User: What surface does this nanobody cover on its target, a DUF541 domain-containing protein from Natrialbaceae?

Target: MEFAVSRDGRALVTLHEGSDTTARDEARATFVDALEALEADGPIVEWEITHVEIHELPTAPFEPYTVELAFVATVVVEADSADRAVNAGATTIDEALAAADVGTISYTSAPTASAG

Starting nanobody: DVQLQESGGGLVQAGGSLRLSCAASGSISSFYGMGWWRQAPGKEREFVARINSYGSIDLADSVKGRFTISIDSAENTLALQMNRLKPEDTAVYYCFAYSDRKYWGQGTQVTVSS

Backbone model:
Amino acid sequence: MEFAVSRDGRALVTLHEGSDTTARDEARATFVDALEALEADGPIVEWEITHVEIHELPTAPFEPYTVELAFVATVVVEADSADRAVNAGATTIDEALAAADVGTISYTSAPTASAG
Amino acid sequence: DVQLQESGGGLVQAGGSLRLSCAASGSISSFYGMGWWRQAPGKEREFVARINSYGSIDLADSVKGRFTISIDSAENTLALQMNRLKPEDTAVYYCFAYSDRKYWGQGTQVTVSS
């Protein structure tokens, strides 16, 4: 049985260039391009960026910006139950995002599964 | 409220060409990229081509050398030029565009007869 497994997370992306007005857009574009590549060549079937904020402002000239992006990512897995789907899906999402190497990833919700 | 509409599909003999177009309701300059997926009956969807806002192009191995993707900013359209078509290219072709999320078109049928 196929399940759609979704997980909310956040990514911290470091930018060595930019300004208070461009940093959010630059981090967003970088992260979204990486998510799209994962969908094309990997297990992510759907994603959405839900929020973008500057995480840390530079304290001196030419220091990098750190930008936080909140996102949702979804995979499809084959499992015997929703509980097994949640575990398999969470692992799949974590491995895919770790492989993309686009920033520091953490997860902000328990994964959820729905029969598809 | 983004809408994508494909056109240019149809029936063509093997070895022939088709040009697909995808019109967007909003400015395509607001997207980080656009592209095409396809799905043949009874098969899983397959990535075909993508072009991002920097002009970087990614093509599936199965279509390299035969398909070309481009954006016409003046007409606000995405195009897929498909040359040397094979029966295995038969599918519904879906336009997509992405920003903070992905948007999909309705699909256009391409049928390649032997």
């Amino acid at each position: 049985m196929e399940f759609a497994v979704s997980r909310d997370g956040r990514a911290l992306v470091t930018l060595h260039e930019g300004s208070d007005t461009t940093a959010r857009d630059e981090a967003r574009a970088t992260f979204v391009d990486a998510l799209e590549a994962l969908e094309a060549d990997g297990p992510i079937v759907e994603w959405e960026i839900t929020h973008v904020e500057i995480h840390e402002l530079p304290t001196a000239p030419f220091e990098p910006y750190t930008v936080e992006l909140a996102f949702v990512a979804t995979v499809v897995v084959e499992a015997d139950s929703a509980d097994r789907a949640v575990n398999a899906g969470a692992t799949t999402i974590d491995e895919a995002l770790a492989a993309a190497d686009v920033g520091t990833i953490s997860y902000t919700s328990a994964p959820t599964a729905s029969a598809g | 409220d983004v809408q994508l509409q494909e056109s240019g599909g149809g029936l063509v003999q093997a070895g022939g060409s088709l040009r697909l177009s995808c019109a967007a309701s909003g400015s395509i300059s607001s997207f980080y990229g656009m592209g095409w997926w396809r799905q043949a009956p009874g098969k899983e969807r397959e990535f075909v081509a993508r072009i991002n806002s920097y002009g970087s192009i990614d093509l599936a191995d199965s279509v390299k050398g035969r398909f070309t993707i481009s954006i016409d900013s003046a007409e606000n359209t995405l195009a897929l030029q498909m040359n040397r078509l094979k029966p295995e290219d038969t599918a519904v072709y879906y336009c997509f565009a992405y920003s903070d999320r992905k948007y999909w078109g309705q699909g256009t049928q391409v049928t390649v007869s032997s």

Expert: It covers one face of a helix and the neighboring strand. The target's helix presents acidic Asp33, Glu36 and Glu39, along with Arg28 and the nonpolar Ala29, Val32 and Ala40. Its strand adds Trp47, Glu48 and Ile49. The binder meets this surface with its CDR loops and framework, numbered here sequentially along the chain. All structures and binding effects, however plausible, are computed rather than measured.

User: What does N52T do to the binder's CDR2?

Expert: It is predicted to impair binding. Asn52 only grazes the target's Asp33, yet with threonine no reliable pose emerges. So light a contact does not explain the loss. The starting design remains the baseline.

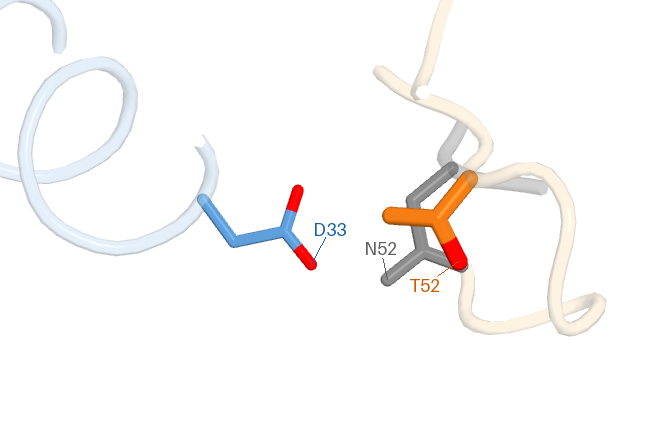
N52T beside the target's Asp33, with the old side chain gray, the new one orange and target residues blue. These views use one predicted model apiece and draw its polar contacts as dashes; some don't hold up in repeat predictions, and the text doesn't count them.

User: And Y54K, in the same loop?

Expert: That is a large predicted gain. Tyr54 has no consistent contact with the target, whereas Lys54 forms a salt bridge with the target's Glu26. A long, positive side chain apparently recruits an acid that tyrosine leaves unused. This design becomes the baseline.

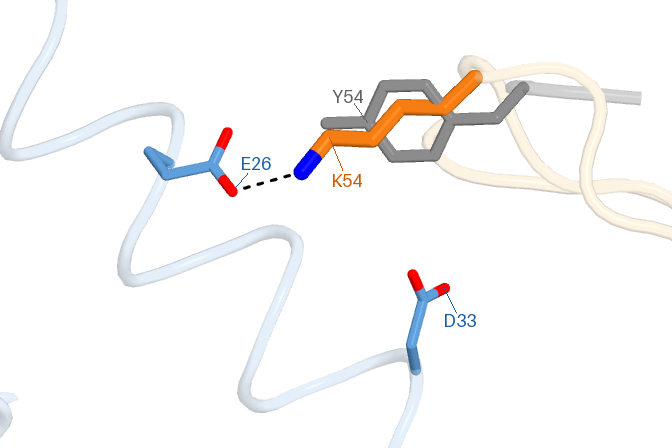
Y54K with the target's Glu26 and Asp33.

User: How does D100S fare in CDR3?

Expert: The calculation disfavors it. Asp100 forms a salt bridge with the target's Arg28, packs against its Ile49 and shares a backbone-to-backbone hydrogen bond with that isoleucine. Serine keeps the backbone bond, but offers Arg28 only a hydrogen bond and loses the packing. Those changes probably account for the cost, and Asp100 stays.

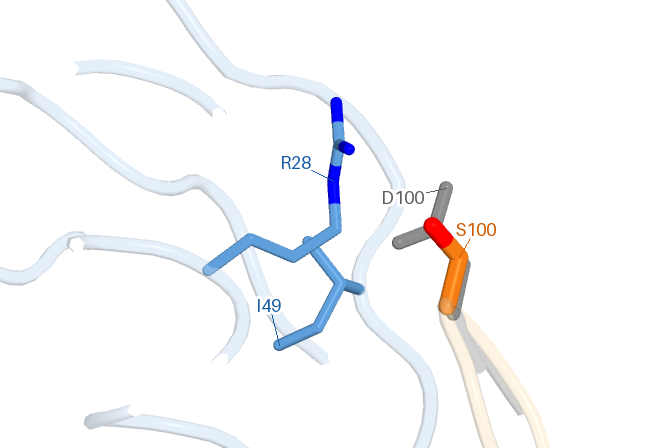
D100S with the target's Arg28 and Ile49.

User: What about K102N, further along CDR3?

Expert: It is predicted to be strongly deleterious. Lys102 makes salt bridges with the target's Glu36 and Glu39, and the asparagine design cannot be placed with confidence. A short, neutral amide likely lacks both the reach and the charge for these glutamates, so lysine is retained.

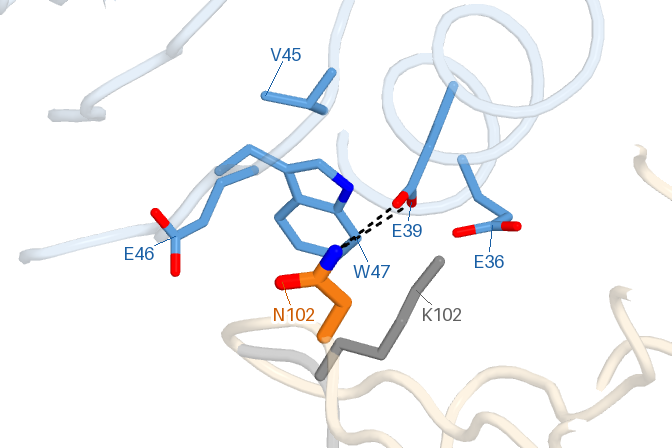
K102N with the target's Glu36, Glu39, Val45, Glu46 and Trp47.

User: How does Y98R in that loop compare with the baseline?

Expert: It is superior by the score. Tyr98 lies against the target's Val32, Glu36 and Trp47 and hydrogen-bonds to its Asp33. Arginine still packs against Val32 and Trp47, but forms salt bridges with Glu36 and Glu39 and a hydrogen bond to the Trp47 backbone. These seem to outweigh losing the Asp33 bond and the packing of the binder's Phe96 against Glu36. The baseline now carries Y54K+Y98R.

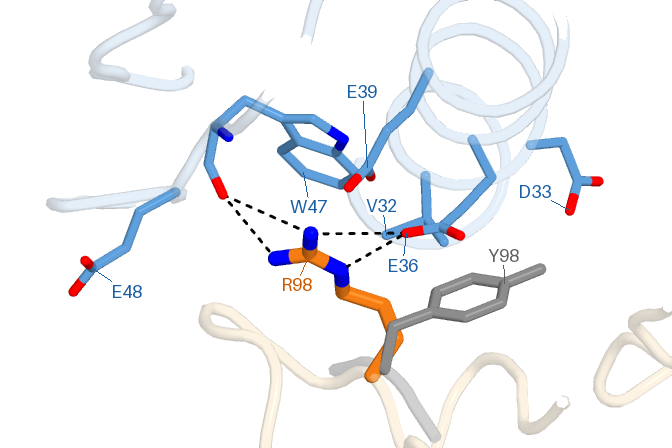
Y98R with the target's Val32, Asp33, Glu36, Glu39, Trp47 and Glu48.

User: What happens with D100T?

Expert: It is predicted to impair binding severely. In this baseline, Asp100 packs against the target's Arg28 and Ile49 while keeping its salt bridge and backbone bond. Threonine yields no dependable pose. Like serine it removes the negative charge, and its branching may also sit poorly against the strand. Aspartate stays.

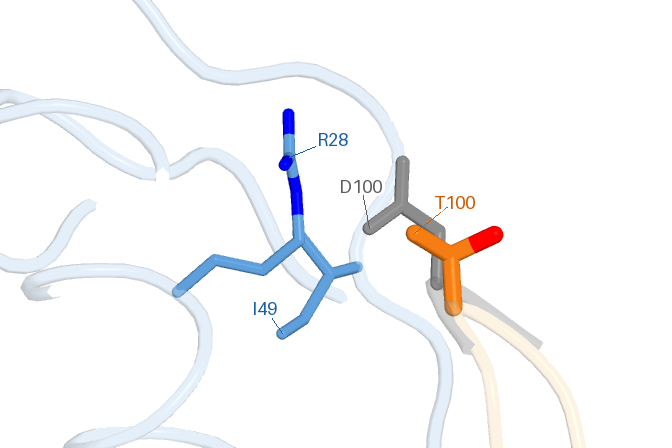
D100T with the target's Arg28 and Ile49.

User: What does Y32D do in CDR1?

Expert: The calculation strongly disfavors it. Tyr32 rests on the target's Arg28, Ala29 and Val32, and with aspartate the complex is no longer confidently modelled. Although an acid might seem to suit Arg28, it removes the ring covering this patch and brings negative charge to an acidic helix. Either could hurt, and the mutation is dropped.

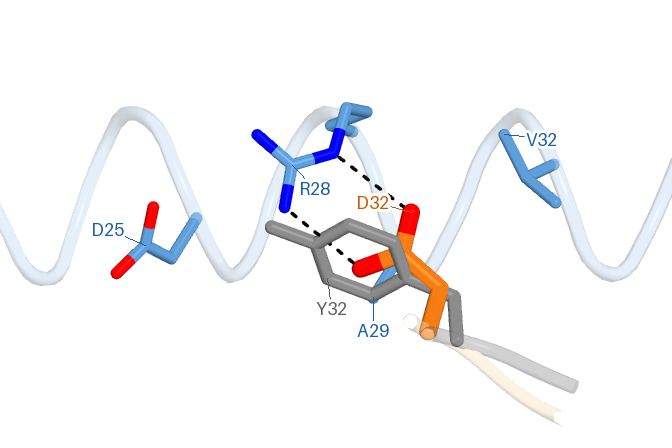
Y32D with the target's Asp25, Arg28, Ala29 and Val32.

User: And K54D, back in CDR2?

Expert: It brings a large predicted loss. The salt bridge from Lys54 to the target's Glu26 cannot form with aspartate, and no convincing pose is found. Like charges would presumably repel here, which fits the earlier gain from lysine. The baseline keeps Lys54.

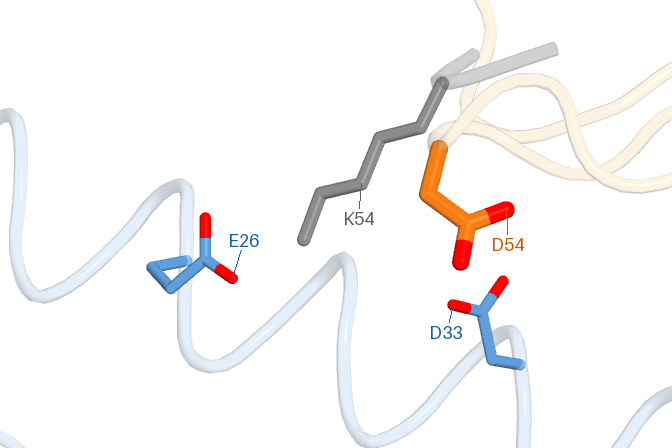
K54D laid onto the earlier design's pose, with the target's Glu26 and Asp33.

User: How does Y32V do?

Expert: It is far inferior by the score. Valine leaves the pose uncertain, where Tyr32 covers the target's Arg28, Ala29 and Val32. Since valine is uncharged, repulsion cannot explain both this result and that of aspartate. A small side chain probably fails to span the patch, so the baseline is unchanged.

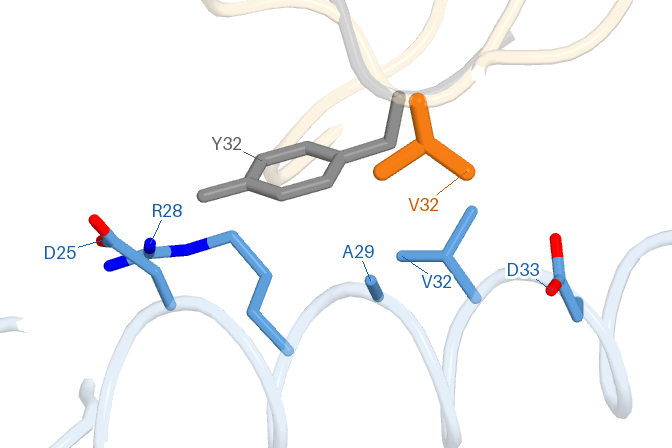
Y32V with the target's Asp25, Arg28, Ala29, Val32 and Asp33.

User: And Y32H?

Expert: This mutation is predicted to improve binding. Histidine preserves tyrosine's packing against the target's Arg28, Ala29 and Val32, and adds a hydrogen bond to its Asp25. Together, the variants suggest that the position needs a flat ring, with a well-placed polar atom as a bonus. The baseline becomes Y32H+Y54K+Y98R.

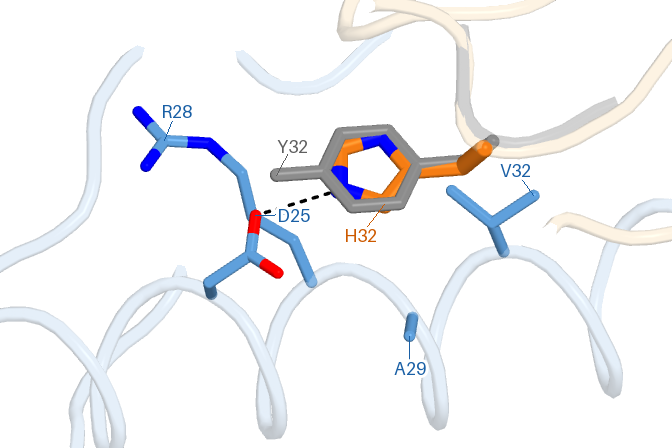
Y32H with the target's Asp25, Arg28, Ala29 and Val32.

User: What is the effect of R50L in CDR2?

Expert: It is predicted to be highly deleterious. Arg50 packs against the target's Glu36, and the leucine design has no trustworthy pose. Arginine makes no salt bridge here, but its length and positive charge may still suit the acidic surroundings better than a nonpolar branch does. Arg50 is kept.

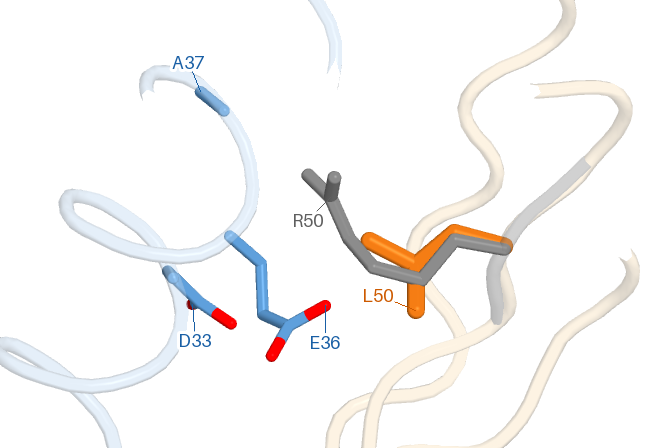
R50L laid onto the earlier design's pose, with the target's Asp33, Glu36 and Ala37.

User: What about F96R, at the base of CDR3?

Expert: The calculation disfavors it heavily. Phe96 only brushes the target's Glu36, while arginine forms salt bridges with Glu36 and Glu39, and the binder's Lys102 gains one with the target's Glu46. However, the binder's Arg45 loses its salt bridge to Glu39 and its hydrogen bond to the target's Val45 backbone, and the binder's His32 loses its bond to Asp25. Another positive charge may simply compete for glutamates that already have partners. Phe96 stays.

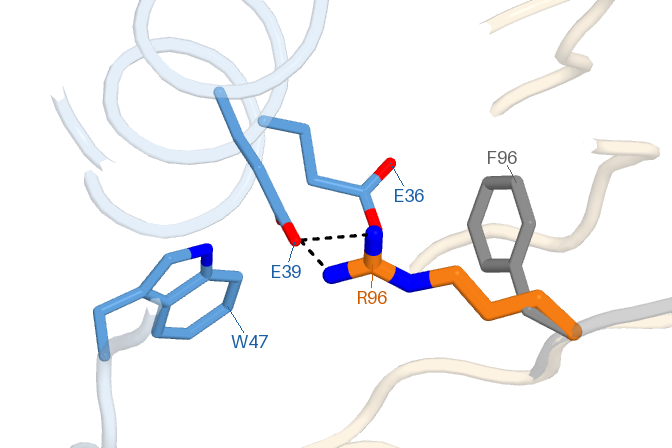
F96R with the target's Glu36, Glu39 and Trp47.

User: What does the reversion R98Y do in this baseline?

Expert: It produces a large predicted loss. Tyrosine packs against the target's Val32, Glu36 and Trp47 and regains its Asp33 hydrogen bond, and the binder's Phe96 settles against Glu36 again. But arginine's salt bridges and its bond to the Trp47 backbone disappear. The binder's His32 also loses Asp25, its Asp100 stops packing against Arg28, and its Asp58 comes close to the target's like-charged Asp41. Arg98 seems to help position the whole interface, and it remains.

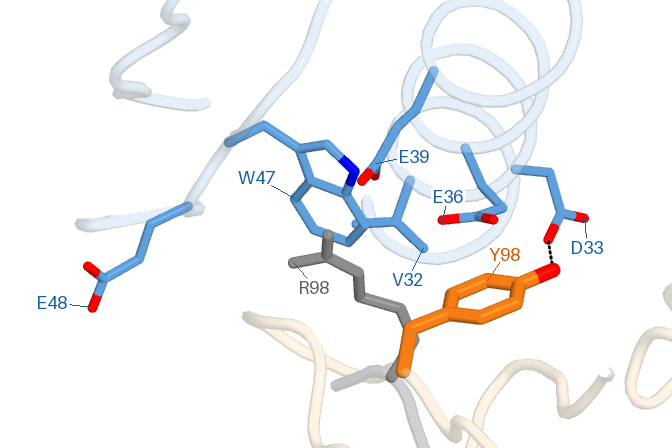
R98Y with the target's Val32, Asp33, Glu36, Glu39, Trp47 and Glu48.

User: How does D100P fare?

Expert: It is much inferior by the score. The binder adopts a different pose, with Pro100 against the target's Val45 and Val76 instead of its Arg28 and Ile49. Proline has neither a charge for Arg28 nor a backbone NH to donate to a strand, which plausibly explains the move. The baseline keeps Asp100.

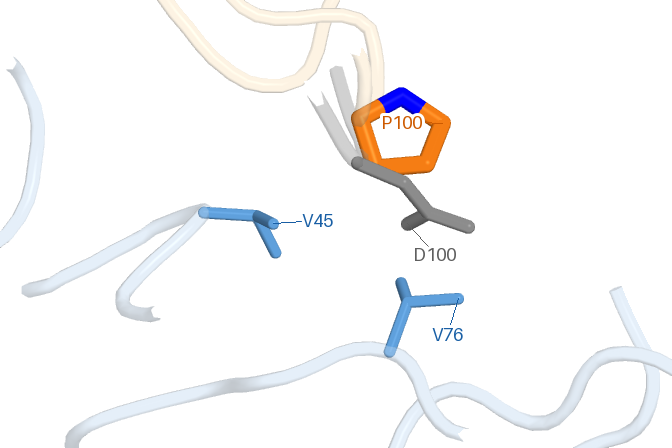
D100P with the target's Val45 and Val76, the old binder laid onto the new pose.

User: And R50H?

Expert: It is predicted to impair binding greatly. With histidine replacing the arginine that lies against the target's Glu36, the binder's placement is unresolved. Histidine is polar but shorter and mostly neutral, so, as with leucine, the missing reach or charge is the likely problem. Arginine stays.

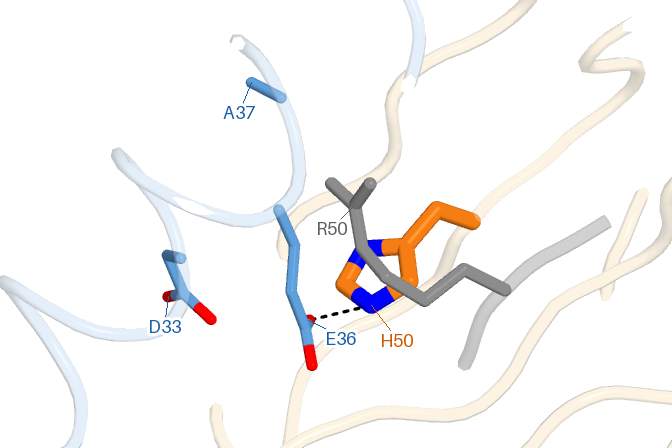
R50H with the target's Asp33, Glu36 and Ala37.

User: What happens with K102H?

Expert: The calculation is strongly against it. No credible pose appears once histidine replaces the lysine that bridges the target's Glu36 and Glu39. This echoes asparagine and suggests that hydrogen-bonding ability cannot substitute for a full positive charge on a flexible chain. Lys102 remains.

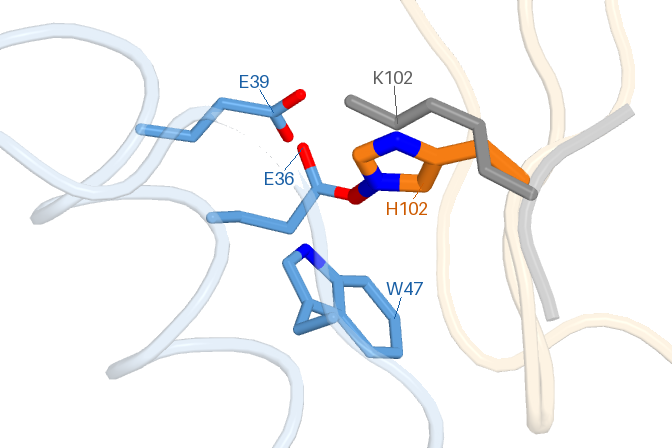
K102H with the target's Glu36, Glu39 and Trp47.

User: What does R101G do in CDR3?

Expert: It is predicted to be very deleterious. Arg101 packs against the target's Glu48 in this baseline, and the glycine design gives no well-supported pose. Glycine removes that contact and a positive charge, and may also loosen the loop that meets the strand. These effects cannot be separated here. The mutation is not kept.

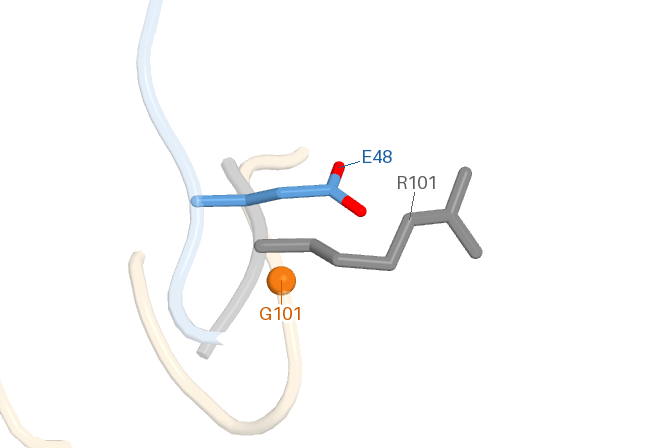
R101G laid onto the earlier design's pose, with the target's Glu48.

User: Which design is best overall?

Expert: Y32H+Y54K+Y98R, which is far superior to the start by the score and has a confidently predicted interface.

Final nanobody: DVQLQESGGGLVQAGGSLRLSCAASGSISSFHGMGWWRQAPGKEREFVARINSKGSIDLADSVKGRFTISIDSAENTLALQMNRLKPEDTAVYYCFARSDRKYWGQGTQVTVSS

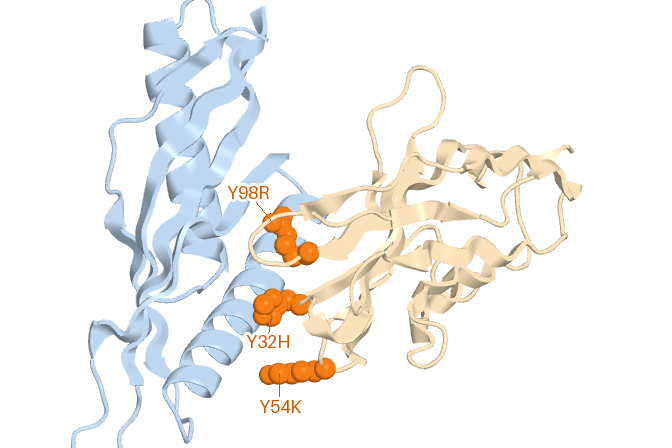
The whole final complex, with the target pale blue, the binder pale orange and side chains that differ from the start as orange spheres.

User: What does this target want from a binder?

Expert: The predictions favor long, positive side chains at particular places along its acidic helix: the binder's Lys54 at Glu26, and its Arg98 and Lys102 at Glu36 and Glu39. They also favor keeping the binder's Arg50 against Glu36 and Arg101 against Glu48. Binder position 100 prefers aspartate, which pairs with the target's Arg28 while its backbone bonds to Ile49. Position 32 prefers a ring over the target's Arg28, Ala29 and Val32, with histidine also reaching Asp25.

The binder's Asn52, which hydrogen-bonds to the target's Asp33 in the final model, is favored over threonine. Framework residues Trp37, Arg45 and Phe47 cover the target's helix end around Glu39 and Ala40, though no mutation tests them.

The predictions argue against small side chains at binder position 32, an acid at 54, removing the charge at 50, 98, 100, 101 or 102, and arginine at 96. Added positive charge appears to pay when it engages the target's acids without displacing the partners they already have.